A minibinder against an Imm33-like domain-containing protein from Paraburkholderia

The target, an Imm33-like domain-containing protein from Paraburkholderia, was represented by this sequence: MKNKSDTLEDLQKETCRKYDLSAIAPEGTVAVALDTIGKFPIYGERVALKDGEEVSWFFHCKSFFSKVDSYKSVQTEQLKDILPAASKFLGLPHGSGFVLDAEGNEQVWAIQNGAMGVRVQSHI

The binder, 70 residues long, started as: MDKIEEFFEDLEKKKEEAKKYKNPNEFYREFDRKLDEAIPGLSRFYKRIYKVQFSIIFADYLVELEKRKQ

The site lay across the target's strands and neighbouring loops, and the binder's third helix ran along it. The beginning of that helix met target K50 and E53 and a nonpolar patch formed by A31, V47, F58, V68 and Y71. Its middle crossed target Y43, E45 and W109, and its end reached Q107, M116 and V118. From the sides, helix 1 touched target F65 and helix 2 met the stretch around target G114.

All structures and outcomes here were computed from models of the interface, and none was measured. Each trial altered the best design so far, which we will call the reference.

Trial 1. V52N/D60E/L62F ranked far lower than the starting design. In helix 3, V52 had rested against target E45 and F58, D60 had hydrogen-bonded to target Y43, and L62 had covered target M116 and V118. The variant could not be placed reliably. A polar amide beside an aromatic ring, a longer acid or a bulkier hydrophobe might each have spoiled the fit.

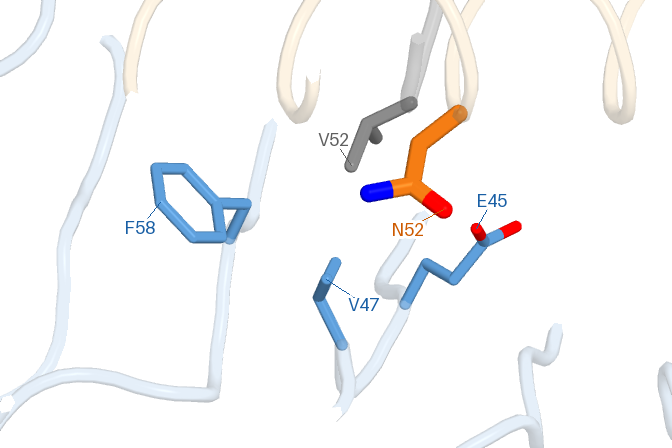
V52N laid onto the earlier pose near target E45, V47 and F58, with the old side chain gray, the new one orange and target residues blue. Each close-up shows one of several predicted models, with close polar atoms joined by dashes; the text follows the consensus of the predictions, so the two can differ.

Trial 2. R44H/Y50H also ranked far lower. Binder R44 had formed a salt bridge with target E53, while Y50, further along helix 3, had leaned on target V68. Histidine is shorter than either and mostly uncharged, so it may have replaced them poorly, though there was no dependable pose to show this.

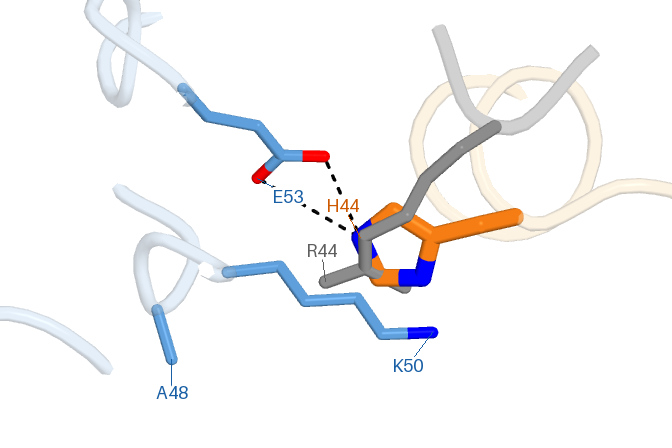
R44H beside target A48, K50 and E53.

Trial 3. R48T/E66R ranked higher and became the reference. At binder position 48, threonine kept contact with target V47 and F58 but gave up arginine's salt bridge to target E53 and hydrogen bond to the backbone of target V55. Binder R66 lay against target V118, as the glutamate had. Elsewhere, binder R29, F45 and I57 picked up target G114, Y71 and F64, respectively. A compact side chain may have let helix 3 settle better, but the charge reversal could equally have helped.

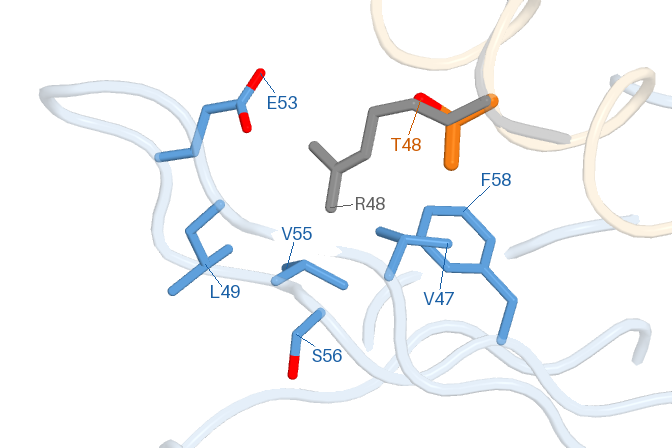
R48T among target V47, E53, V55 and F58.

Trial 4. With L11F/F45L, the design ranked far lower than the new reference. Position 11 in helix 1 had no lasting target contact in either form. Binder F45 had spanned target A31, F58 and Y71, whereas leucine reached only F58. The ring probably filled this patch better, although a larger residue 11 might also have disturbed the binder's fold.

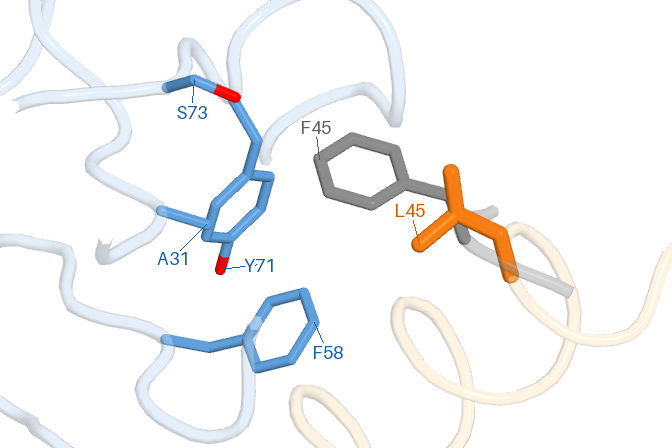
F45L with target A31, F58 and Y71.

Trial 5. I4V/K14E/Q53L ranked far lower. The helix 1 residues I4 and K14 had not engaged the target consistently, while binder Q53 had hydrogen-bonded to the backbone of target S66. Leucine cannot make that bond, but with three substitutions and an uncertain pose, the cause remained open.

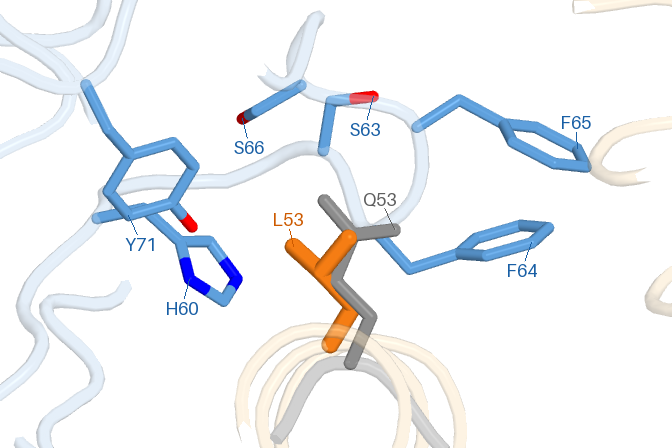
Q53L overlaid on the earlier pose, near target H60, F65 and S66.

Trial 6. F45L/T48Y/F58G fell far lower in the ranking, and its placement was unresolved. Binder F45 and T48 had shared the patch around target F58, and the binder's own F58 had touched target M116. Glycine removed that side chain and tends to destabilize helices, which may have compounded the loss of the ring at position 45.

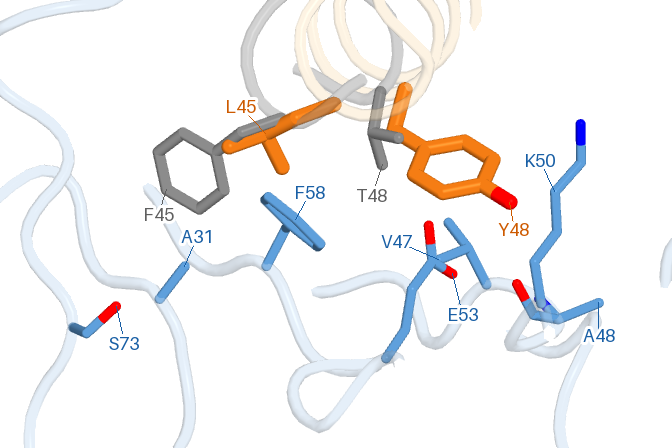
F45L/T48Y superimposed on the earlier pose, with target A31, V47, E53 and F58.

Trial 7. I4V/D36E/Y50A ranked far lower. Of the original residues, only binder Y50 had a persistent partner, target V68; I4 in helix 1 and D36 in helix 2 had none. No convincing pose emerged, but cutting a ring back to a methyl group plausibly left that valine less covered.

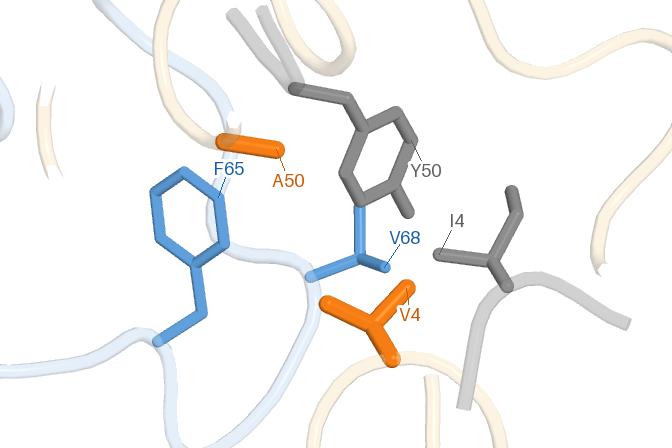
I4V/Y50A beside target F65 and V68.

Trial 8. R44K/A59F/L62V, all in helix 3, likewise ranked far lower. Lysine preserved the charge that had paired with target E53, though with less reach. Phenylalanine may have crowded the place where binder A59 met target W109 and M116, and valine may have fallen short of target M116 and V118. The model was too uncertain to distinguish these possibilities.

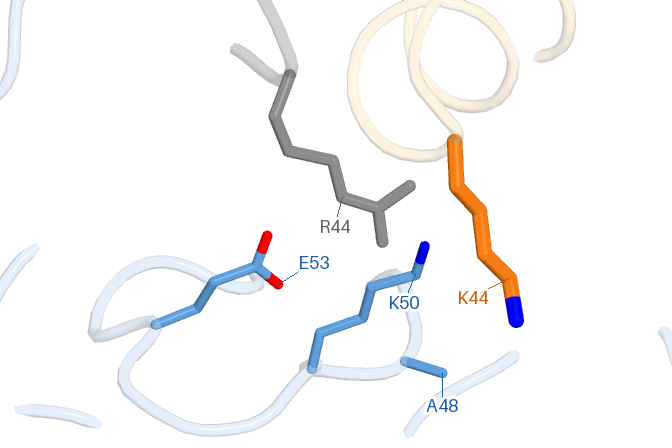
R44K laid onto the earlier pose by target A48, K50 and E53.

Trial 9. The pair R44E/A59V ranked far lower. Binder E44 formed a salt bridge with target K50 but sat near the like charge of target E53, the reverse of arginine's arrangement. Binder V59 still touched target W109 and M116, while binder R29 lost target G114. These changes did not clearly explain so large a drop; valine's weaker preference for helices may have contributed.

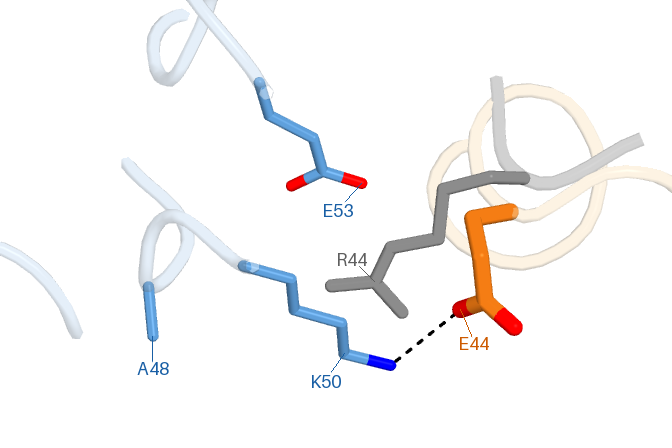
R44E with target A48, K50 and E53.

Trial 10. D2T/I56A/K67R ranked higher, and all three substitutions were carried forward. Positions 2 and 67, near the binder's ends, made no regular target contact before or after. In mid-helix 3, alanine kept isoleucine's contact with target Y43 but let go of W109. Binder I4 and Y50 gained target F65, and binder Q53 settled against target S66, while binder F45 and I57 lost target Y71 and F64, respectively. Less bulk at 56 may have eased the approach to the target's F65 loop, though that substitution was not tested alone.

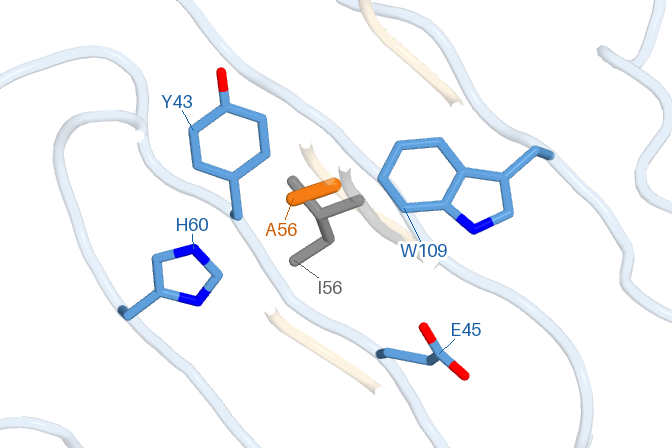
I56A among target Y43, E45, H60 and W109.

Trial 11. Against this reference, K3A/Y46S/Q53L ranked far lower. K3 in helix 1 had no stable target partner, but binder Y46 had covered target V68, and binder Q53 had engaged target F65 and S66. The variant lacked a trustworthy pose. A small polar serine was possibly a poor replacement for a ring against valine.

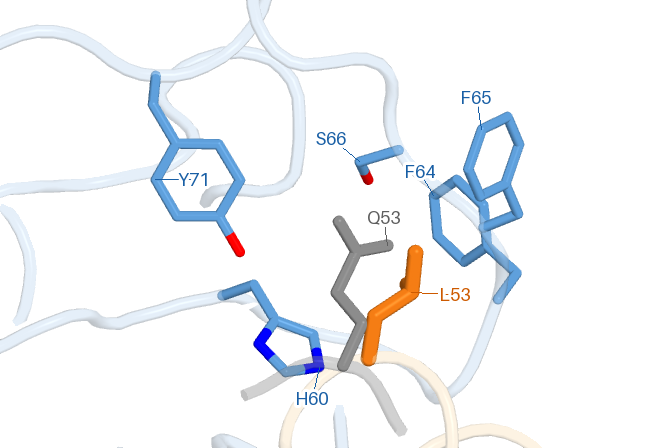
Q53L set onto the earlier pose, with target H60, F65 and S66.

Trial 12. T48K/Q53L/V63I ranked about level with the reference, which was kept. Binder K48 retained target V47 and F58 and added a salt bridge to target E53. Binder L53 traded target F65 and S66, including the hydrogen bond, for target H60, while binder I63 reached target V118 as well as Q107. Binder F45 regained target Y71, but I4 lost target F65 and R44 lost a hydrogen bond to the backbone of target A48. Gains and losses may have cancelled, and in this combination the glutamine was dispensable.

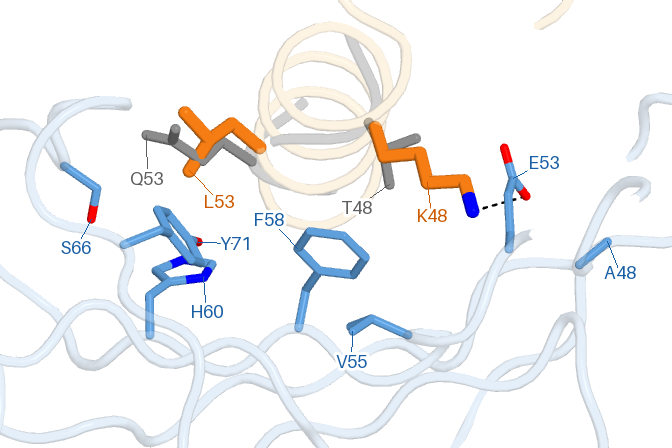
T48K/Q53L with target E53, F58, H60 and S66.

Trial 13. F45L/Q53L ranked lower. Binder L45 kept target F58 but lost A31, and binder L53 again moved to target H60. Binder Y28 gained target I111 and M116 and binder V63 gained target V118, while R44's bond to target A48 disappeared. As in trial 4, leucine seemed to cover the nonpolar patch less well than phenylalanine.

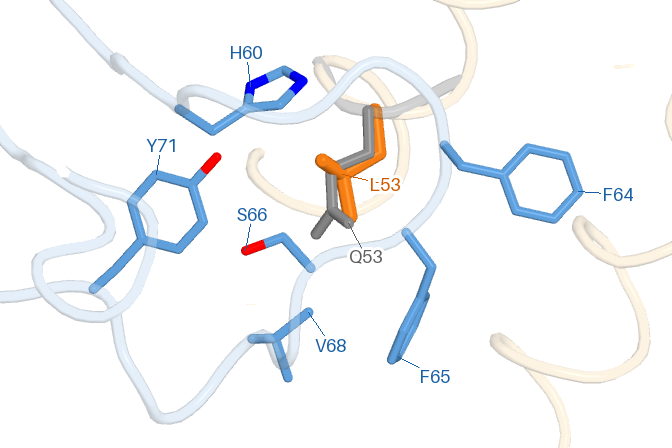
Q53L near target H60, F65, S66 and Y71.

Trial 14. E30I/Q53L ranked far lower and gave no reliable pose. Binder Q53's hydrogen bond to target S66 was no longer possible, but trial 12 had tolerated that. E30 in helix 2 had made no sustained target contact, so any harm from isoleucine there may have come through the binder's own structure.

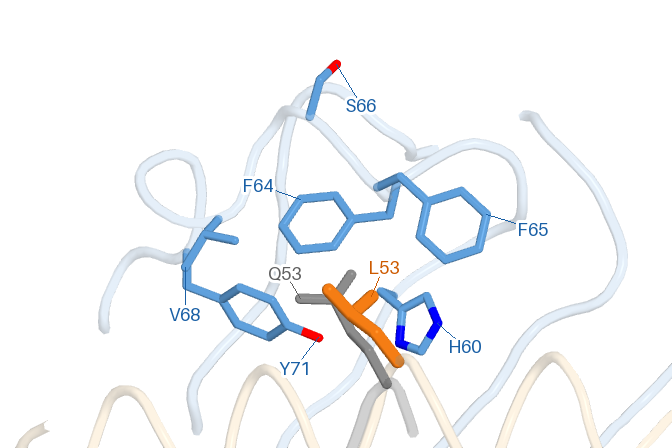
Q53L alongside target H60, F64, S66 and V68.

Trial 15. Y46S/Q53L came out far lower than the reference, again without a clear placement. This repeated trial 11 without K3A, so replacing the side chains that had met target V68, F65 and S66 was enough for a large drop. Since L53 had been tolerated once, suspicion leaned toward the loss of binder Y46.

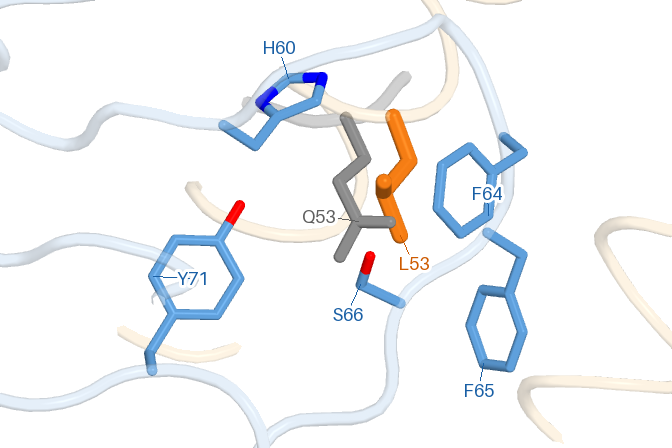
Q53L overlaid on the earlier pose beside target F64, F65 and S66.

Trial 16. F45K/R66K ranked lower. Lysine at binder position 45 lost target A31 and F58 and found no steady replacement, while lysine at 66 only grazed target V118. Both ends of helix 3 thus lost contact, and a charged side chain probably suited the nonpolar patch poorly.

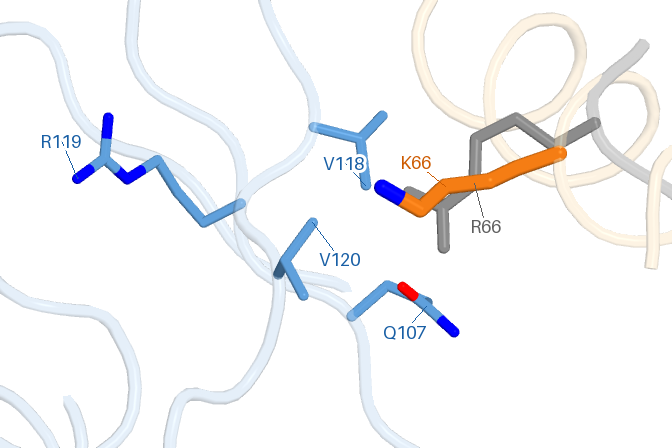
R66K with target Q107, V118 and R119.

Trial 17. N25V/V63L ranked far lower, and the binder shifted on the target. In helix 2, N25 had touched target A115 and hydrogen-bonded to the backbone of target M116; valine merely rested against M116. Binder L63 met target V99 in place of Q107. Binder A59 and R66 found new partners, but Y28, F45 and A59 lost target G114, A31 and M116, respectively. Either the missing polar anchor or the longer residue 63 could have caused the move.

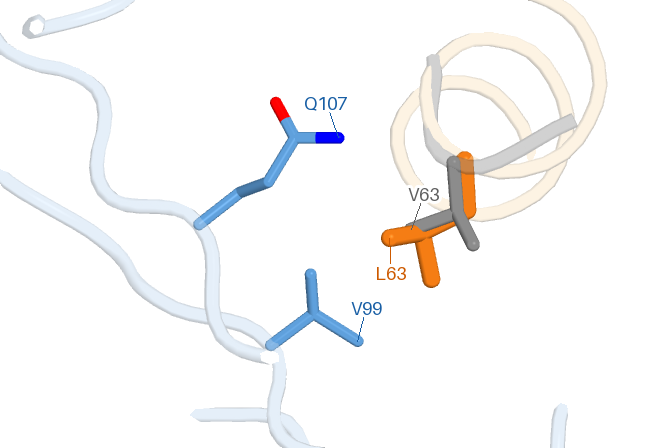
V63L near target V99 and Q107, with the old binder laid onto the new pose.

Trial 18. With S55M/A56P, the design ranked far lower. Binder M55 touched target W109 but gave up serine's hydrogen bond to target E45, and binder P56 met target Y43 and F64. Binder Q53 also gained F64 but lost its bond to target S66, and binder I4 and Y50 left target F65. Proline lacks the backbone NH that a helix needs, so it may have distorted helix 3.

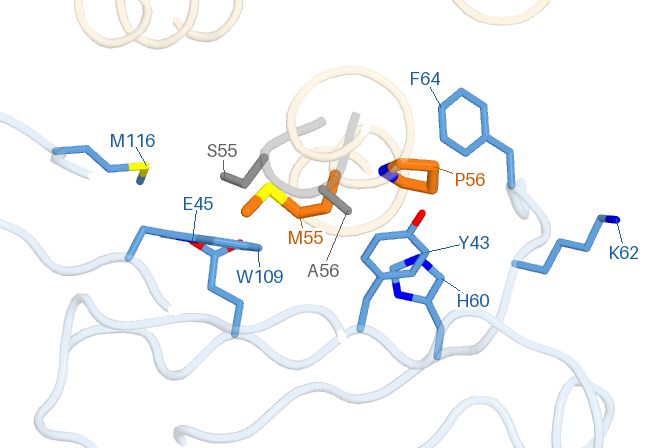
S55M/A56P among target Y43, E45, F64 and W109.

Trial 19. E5D/R44L/Y46F ranked far lower and could not be positioned with confidence. E5 in helix 1 had no consistent target contact. Leucine could reproduce neither binder R44's salt bridge to target E53 nor its hydrogen bond to the backbone of target A48. Binder F46 kept the ring that had met target V68 but lacked the hydroxyl. Either polar loss might have mattered.

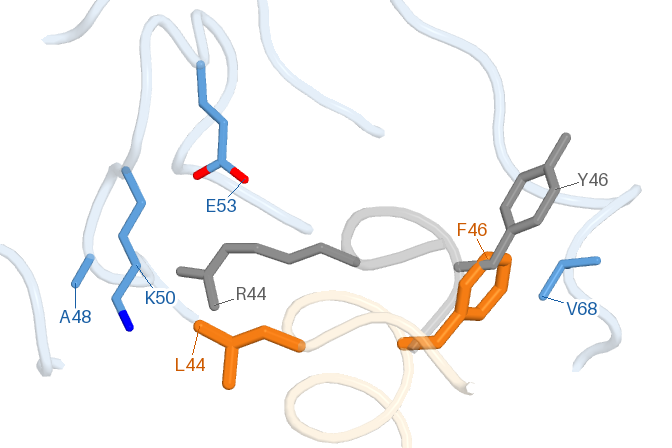
R44L/Y46F laid onto the earlier pose, with target A48, K50, E53 and V68.

The best design overall came from trial 10 and carried D2T/R48T/I56A/E66R/K67R. It ranked far higher than the start, and its interface was predicted with confidence. Its sequence was: MTKIEEFFEDLEKKKEEAKKYKNPNEFYREFDRKLDEAIPGLSRFYKTIYKVQFSAIFADYLVELRRRKQ

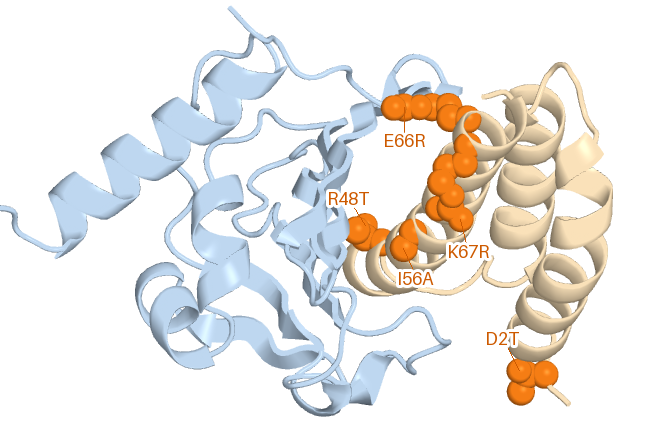
The final complex, with the target pale blue, the binder pale orange and the side chains that differ from the start as orange spheres.

So what did this target want from a binder? The predictions favored an unbroken third helix with broad nonpolar coverage at its beginning: binder F45 against target A31 and F58, I49 and V52 beside it, and Y46 and Y50 over target V68. They favored compact residues at binder positions 48, 56 and 59, although lysine was tolerated at 48 in one combination. Further along, binder F58, L62, V63 and the long side chain of R66 covered the surface around target M116, V118 and Q107.

The favored polar contacts joined binder R44 to target E53, S55 to target E45, D60 to target Y43, and N25 and Q53 to the target's backbone, with Q53 replaceable in only one setting. The predictions disfavored designs that replaced binder R44, removed the rings at 45, 46 or 50, enlarged residue 59, or put glycine or proline within helix 3. Because every trial combined substitutions, these preferences at single positions remained inferences.